# Nanobody recognition of a helix and strand on a DnaA N-terminal domain-containing protein

A binder at this site had to cover a nonpolar patch, made largely of alanine and methionine, while accommodating the acidic and basic side chains around it. The site spanned a helix and a neighbouring strand of a DnaA N-terminal domain-containing protein from Dinoroseobacter. All structures and binding changes described here were computational predictions, not experimental observations.

Target sequence: MATRMGQGAEVPQSNVVPLRPVPEVSRAGGLWPQVQLQLRDSYPAQFATWFSKLEEVDLEGGCLTLAAPSAFVAATVMRDFEGLLVSAARQVEPSIHRVVLQKP

Starting nanobody: QVQLQESGGGLVQPGGSLRLSCAASGSIDKIYIMGWYRQAPGKQREQVATIDNDGNTKYADSVKGRFTISRDNAKNTVYLQMNSLKPEDTAVYYCNAVFETDDGFFMSSWGQGTQVTVSS

Predicted complex (target, then binder):
Amino acid sequence: MATRMGQGAEVPQSNVVPLRPVPEVSRAGGLWPQVQLQLRDSYPAQFATWFSKLEEVDLEGGCLTLAAPSAFVAATVMRDFEGLLVSAARQVEPSIHRVVLQKP
Amino acid sequence: QVQLQESGGGLVQPGGSLRLSCAASGSIDKIYIMGWYRQAPGKQREQVATIDNDGNTKYADSVKGRFTISRDNAKNTVYLQMNSLKPEDTAVYYCNAVFETDDGFFMSSWGQGTQVTVSS
Repeated sequence: MATRMGQGAEVPQSNVVPLRPVPEVSRAGGLWPQVQLQLRDSYPAQFATWFSKLEEVDLEGGCLTLAAPSAFVAATVMRDFEGLLVSAARQVEPSIHRVVLQKP
Repeated sequence: QVQLQESGGGLVQPGGSLRLSCAASGSIDKIYIMGWYRQAPGKQREQVATIDNDGNTKYADSVKGRFTISRDNAKNTVYLQMNSLKPEDTAVYYCNAVFETDDGFFMSSWGQGTQVTVSS
């Protein structure tokens, strides 16, 4: 992802990068932003609908806590995507064994 | 700690029926979704059926019309009525619940599984 003005060496175009950008993911060195990049690459539709709305709250004892904007989003994500989230998180941080969500 | 206990699996002939039960216990504020998943040897675990608090159900195409999920909210228990069983229904069936803890976390928990075998 381009991070500064004047870096004209490389611009994804047209068909890979959405015309209205897929929600941005920070390139800062946090755990969840790195996981989001993987999820966006592998599951762009699900990312735009669900994973882009989650924010990192805490990582302790191998348990990654994310905040969801509502109980509906939290429950739906846990129902349909828990395995995807754990798998993606483990690729970035192998000590993770659980993902939980909370309301804002 | 939330625990899920399955029961009701067994050996049955093709065309037969079984009823699975799964009871959830522990530090649960609210269960939002309960469901059944299955895994046959050498295959990935797949969703069979889910039911939410409002009674909305979701079924895998392969079981629609044959399986019925239901829930007893007072007992935090979900049931799977399996009719017209086929050899391809043979699998370990796992119960899953998505719940909110007393501390406000949304989590899921899995049972240990119960074997269903459909064979002549």

Numbering ran sequentially along each chain, not by an antibody scheme. Residues below belong to the binder unless assigned to the target.

At the start, Y32 and I33 of CDR1 and V98 and F106 of CDR3 converged on target A75 in the helix. F106 also formed a main-chain hydrogen bond with target L101, and the flanking F105 and M107 lay against the target's strands. E100 formed a salt bridge with target K103, and S108 hydrogen-bonded to target E82. Each design was built on and compared with the reference, the best sequence so far, which was initially the starting nanobody.

## CDR3 and the helical face

Design 1 combined V98Q and S108A and ranked far worse. V98 had rested on target A75, M78 and R79, while S108 had hydrogen-bonded to target E82 and, through a backbone contact, target R98. The variant could not be placed reliably. Putting an amide in a nonpolar contact and removing a bonding hydroxyl were both plausible costs.

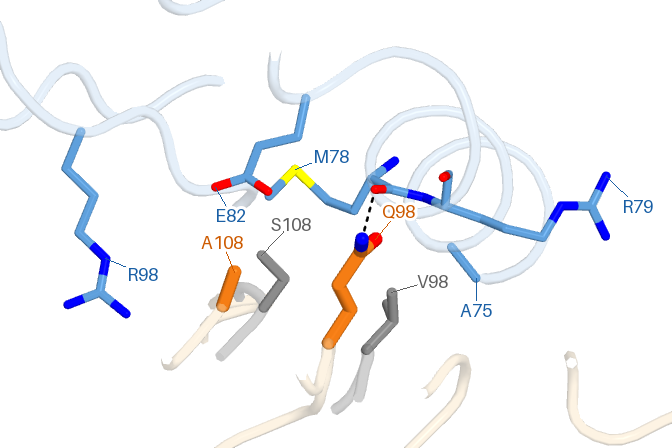
V98Q and S108A near target A75, M78, R79, E82 and R98, with old side chains in gray, new ones in orange and target residues in blue. The close-ups each come from a single predicted structure, whose polar contacts are dashed; the text goes by what most predictions agree on, which may be fewer bonds.

Design 2, F106P with S109A, was predicted to be strongly deleterious. F106 had bridged helix and strand, touching target A71, A74, A75, L101 and K103, whereas S109 had no consistent partner. No dependable binding mode emerged. Proline lacks both an aromatic ring and a backbone NH, making it the likelier cause.

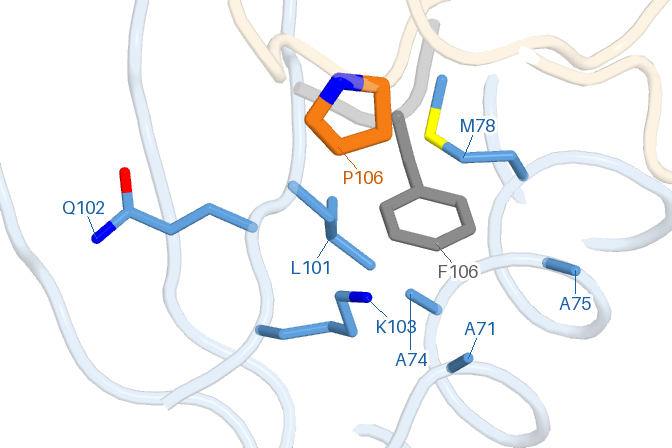
F106P overlaid on the earlier pose, near target A71, A74, A75, L101 and K103.

In design 3, Y32D and V98G were predicted to weaken binding greatly. Y32 had covered target A71 and A75, so both edits removed nonpolar surface from the helix, and one added a charge that is costly to bury. The variant's orientation was too uncertain to test this explanation.

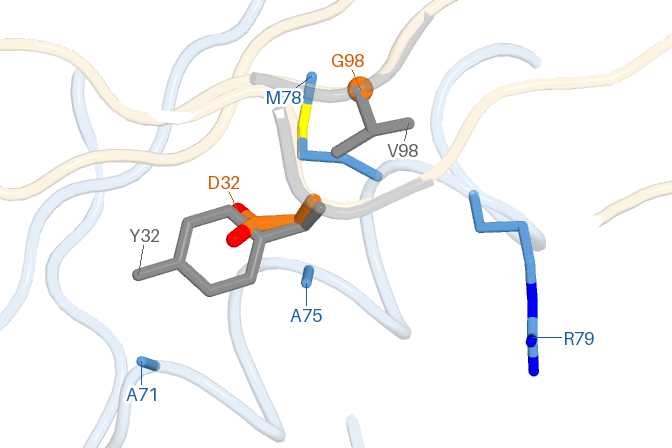
Y32D and V98G overlaid on the earlier pose, near target A71, A75, M78 and R79.

Design 4 carried E100D and S108N and ranked far below the reference. Although chemically conservative, these edits shortened the acid facing target K103 and changed the hydrogen-bond donor facing target E82. Reach and geometry may have mattered, but the new contacts could not be established.

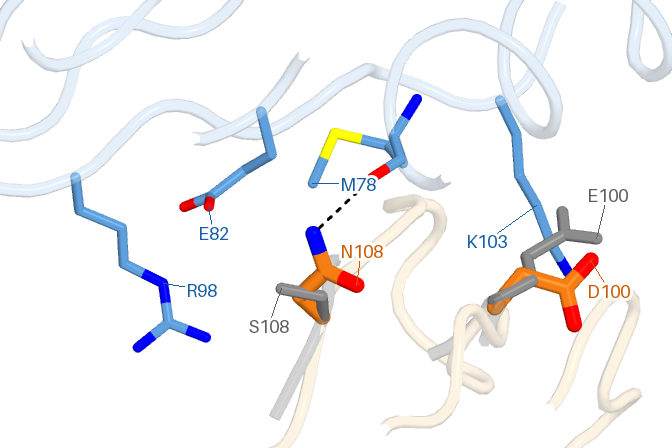
E100D and S108N with target M78, E82, R98 and K103.

Design 5, V98T with F106Y, was predicted to be highly deleterious. Each edit roughly preserved shape while adding a hydroxyl to a side chain lying against the target helix. The model gave no trustworthy complex, so a penalty for burying those hydroxyls remained an inference.

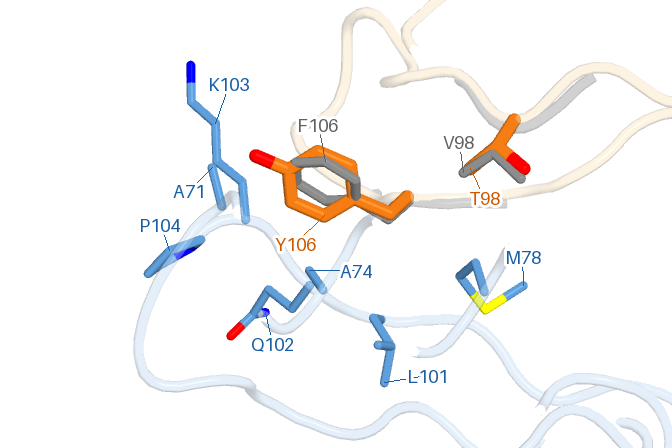
V98T and F106Y with target A71, A74, M78, L101 and K103.

## The strand contacts and binder position 33

Design 6 paired N53D with M107S and ranked much worse. Position 53, in CDR2, made no persistent contact in either form. M107 had lain across target R98 and V100, whereas serine only grazed target M78 and V100. Lost packing was the visible change, although the added charge at 53 may have contributed.

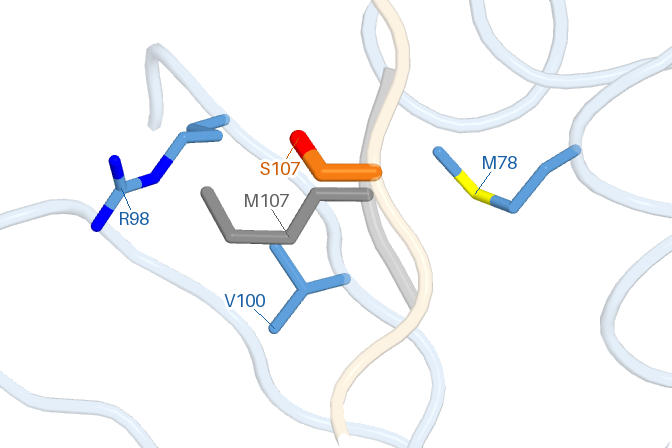
M107S beside target M78, R98 and V100.

Design 7 paired M107E with S108R and was predicted to strengthen binding. E107 exchanged methionine's packing for a salt bridge with target R98, while R108 lay against target M78 and formed a salt bridge with target E82. Elsewhere, framework Q47 gained a hydrogen bond to target D80, and T50 of CDR2 gained packing and a hydrogen bond with target R79. Matching opposite target charges with adjacent binder residues probably helped, though neither edit was isolated. This design became the reference.

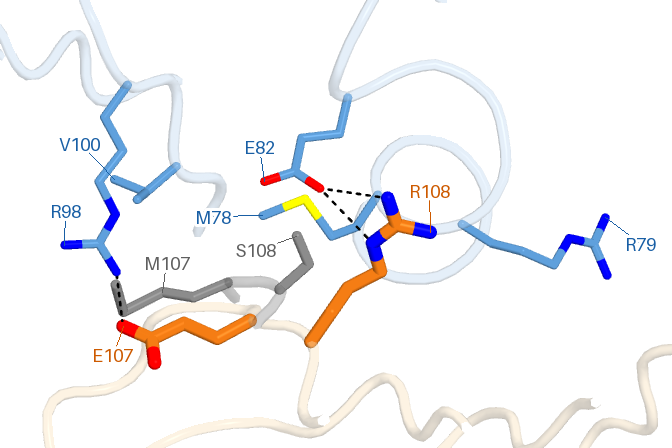
M107E and S108R beside target M78, R79, E82, R98 and V100.

Design 8, I33V with G104Q, ranked worse. The shorter V33 still touched target R79 but no longer reached target A75, and the Q47 and T50 contacts disappeared. Q104 in CDR3, like glycine, merely brushed target L101 to K103. Reduced helix coverage seemed to outweigh new packing between E107 and target V100.

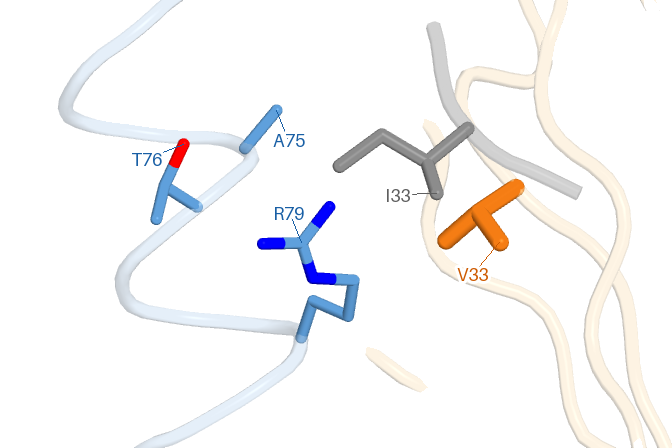
I33V facing target A75, T76 and R79.

Design 9, F105I with R108K, was predicted to be beneficial. F105 had touched target T65, V100 and Q102, of which isoleucine kept only the valine. K108 preserved the salt bridge to target E82, lay along target M78, R79 and E82, and hydrogen-bonded to the backbone of target M78. The slender lysine may have fitted the helix more closely than arginine, although its effect could not be separated from that of I105. Both edits were carried into the new reference.

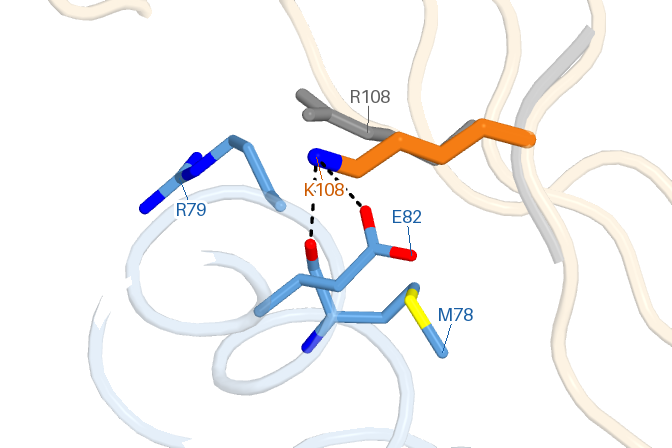
R108K facing target M78, R79 and E82.

In design 10, I33S and G104A were predicted to weaken binding. Serine lost target A75 and scarcely reached target R79, while A104 stayed peripheral. E107 gained packing on target V100 and K108 a hydrogen bond to the backbone of target R79, but Q47 and T50 again disengaged. As with valine, a smaller residue at 33 appeared to support the helix contact less well.

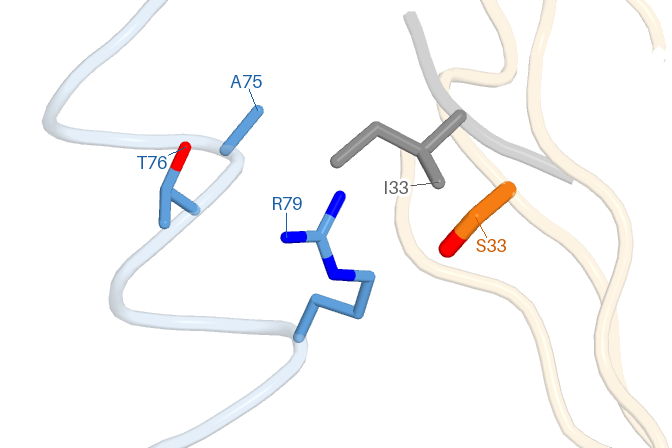
I33S facing target A75, T76 and R79.

## Around target R79 and K103

Design 11 introduced V98G and G104Y and ranked far worse. Y104 gained packing against target K103, but G98 gave up all of valine's helix contacts. Y32 shifted from target A71 toward target M78 and R79, I33 left target A75, and Q47 lost its hydrogen bond. The rearrangement suggested that valine had helped to seat the surrounding side chains.

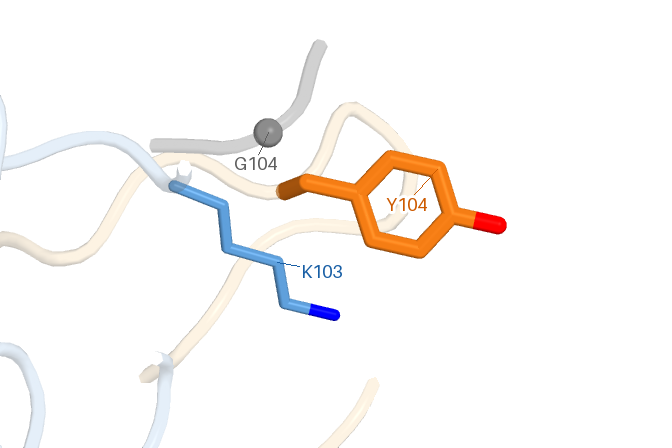
G104Y next to target K103.

Design 12, with the CDR2 edits T50K and K58Q, was predicted to be strongly deleterious. K50 replaced threonine's hydrogen bond and packing at target R79 with a nearby like charge. Q58 removed a similar repulsion from that arginine, but also the salt bridge that K58 had made with target D80. Y32, I33 and Q47 lost contacts too, consistent with a poorer charge match disturbing the wider interface.

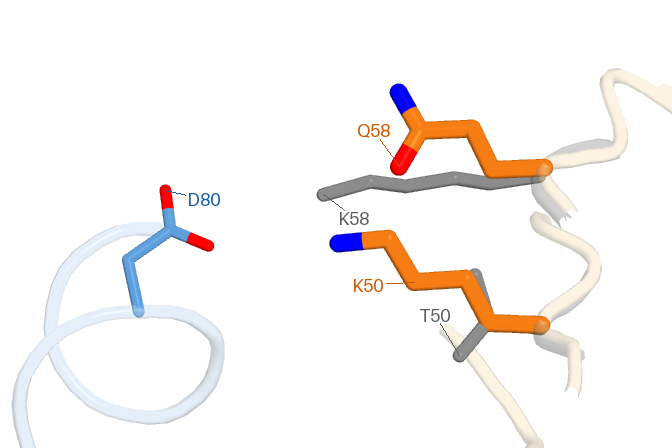
T50K and K58Q near target D80, with the old binder overlaid on the new pose.

Design 13 combined G104W with F106L and ranked worse. W104 gained packing and a main-chain hydrogen bond with target K103, and Y32 and I105 picked up target K103 and Q102, respectively. L106 retained its main-chain bond but lost packing against target A71, A75 and L101. Gains at the edge apparently did not repay the loss of the central ring.

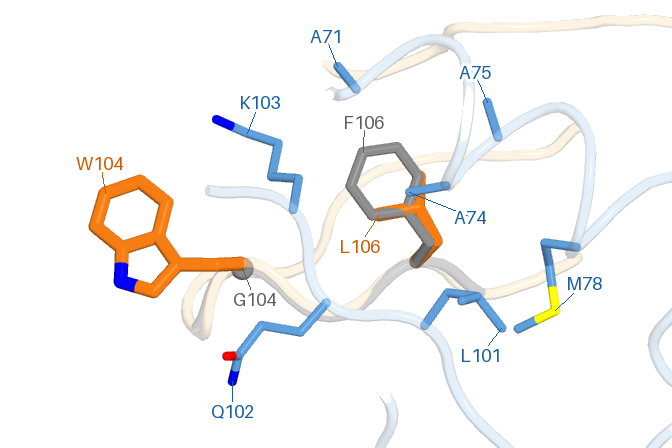
G104W and F106L among target A71, A74, A75, L101 and K103.

In design 14, T50Q and V98M were predicted to weaken binding markedly. M98 touched the same helix residues as valine, but Q50 no longer engaged target R79. Y32, I33 and Q47 also lost target A71, A75 and D80, respectively. Either the missing threonine contact or crowding by the longer methionine could have displaced the binder.

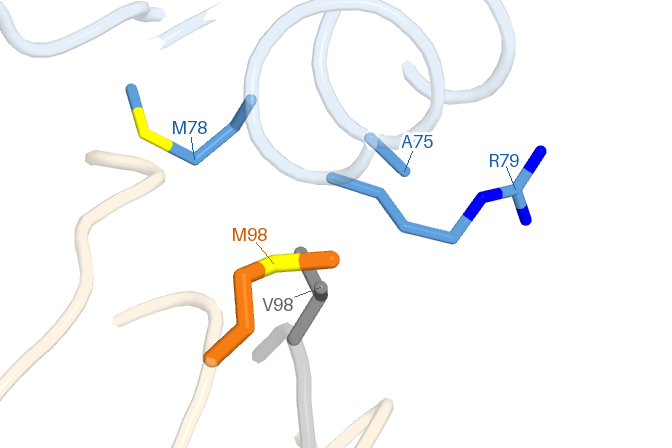
V98M against target A75, M78 and R79.

## Target E82 and the alanine patch

Design 15, I105Y with K108Q, was predicted to be deleterious. Y105 regained the contacts with target T65 and Q102 that phenylalanine had made. Q108 kept the hydrogen bond to the backbone of target M78, but packed less extensively and offered target E82 only a hydrogen bond in place of a salt bridge. Charge at 108 therefore seemed more valuable than broad coverage at 105.

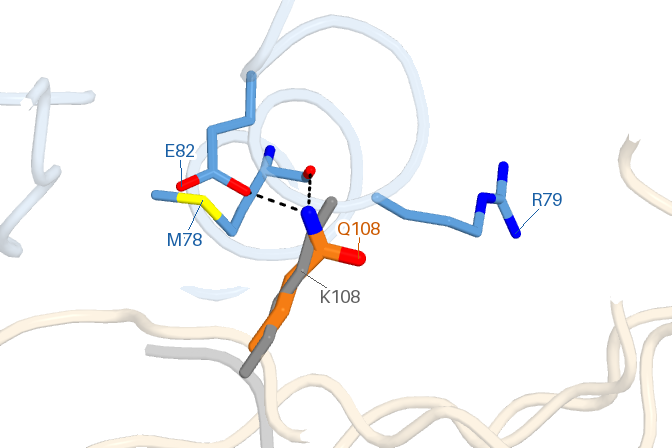
K108Q against target M78, R79 and E82.

Design 16, D29S with K108Q, ranked far worse. Q108 behaved as before, and this time the Q47 and T50 contacts were also lost. Position 29, in CDR1, had no stable target partner in either form, so its contacts did not explain why this pairing fared worse than the previous one.

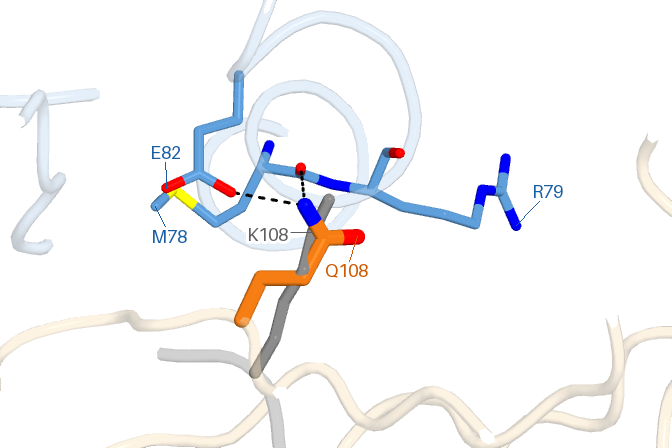
K108Q in design 16, with target M78, R79 and E82.

In design 17, I33L and F106Y were predicted to be severely deleterious. Y106 reproduced the contacts of phenylalanine, whereas L33 came away from target A75 and R79, and Q47 and T50 disengaged. Because leucine and isoleucine are isomers, this hinted that shape mattered at 33 as well as size. A cost from the tyrosine hydroxyl was also possible.

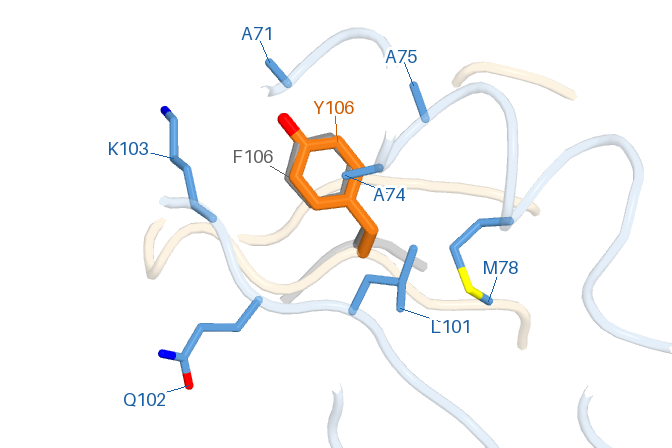
F106Y among target A71, A74, A75, L101 and K103.

Design 18 carried Y32L and F106T and ranked much worse. L32 kept target A75 but lost target A71. T106 retained the main-chain bond and touched target A74, M78 and L101, leaving target A71, A75 and K103. Alanines project very little, and broad aromatic rings probably covered them better than these smaller, branched side chains.

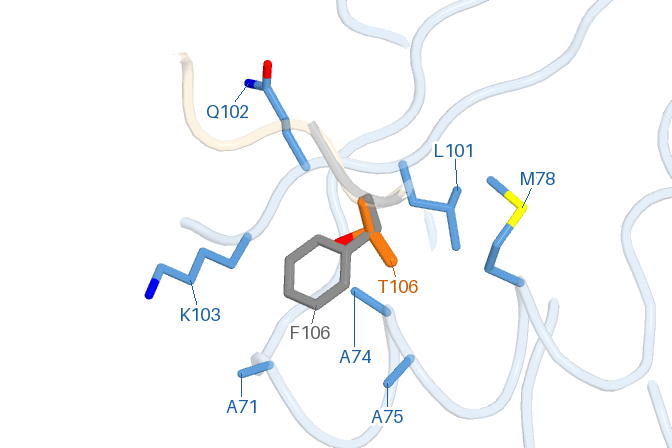
F106T among target A71, A74, A75, M78, L101 and K103.

Design 19, I33R with E100G, was predicted to weaken binding greatly. No reliable placement was found. Judging from the earlier contacts, R33 would have brought a positive charge next to target R79, and G100 would have abolished the salt bridge with target K103.

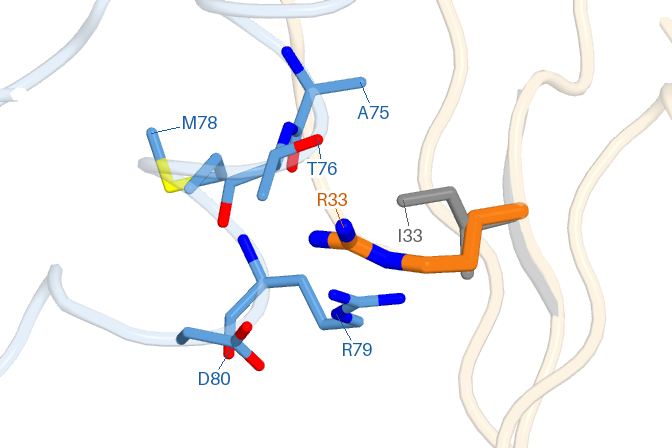
I33R overlaid on the earlier pose, near target A75, T76, M78, R79 and D80.

## The interface as a whole

The best sequence was design 9, which ranked far better than the starting nanobody. It differed by F105I, M107E and S108K, with the lysine reached by way of arginine.

Final nanobody: QVQLQESGGGLVQPGGSLRLSCAASGSIDKIYIMGWYRQAPGKQREQVATIDNDGNTKYADSVKGRFTISRDNAKNTVYLQMNSLKPEDTAVYYCNAVFETDDGIFEKSWGQGTQVTVSS

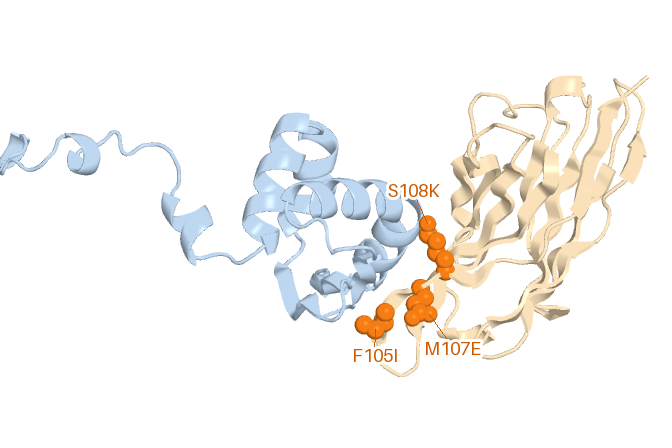
The final complex, with the target in pale blue, the binder in pale orange and side chains that differ from the start as orange spheres.

Because edits came in pairs, preferences at single positions were inferences. The predictions favored a closely fitted nonpolar centre around target A75: aromatic Y32 and F106, β-branched I33 and V98, and a main-chain bond from position 106 to target L101. Every design that altered one of these four residues ranked worse, even when the edit was conservative.

Around that centre, the predictions favored complementary charges, with glutamates at 100 and 107 for target K103 and R98, and lysine at 108 for target E82. They also favored retaining the small, polar T50 at target R79, and Q47 and K58 at target D80. Isoleucine sufficed at 105, and extra bulk at 104 or 105 did not offset losses elsewhere. The changes to avoid were shrinking or reshaping the central side chains, making them more polar, neutralizing position 108, and adding positive charge at 33 or 50 beside target R79.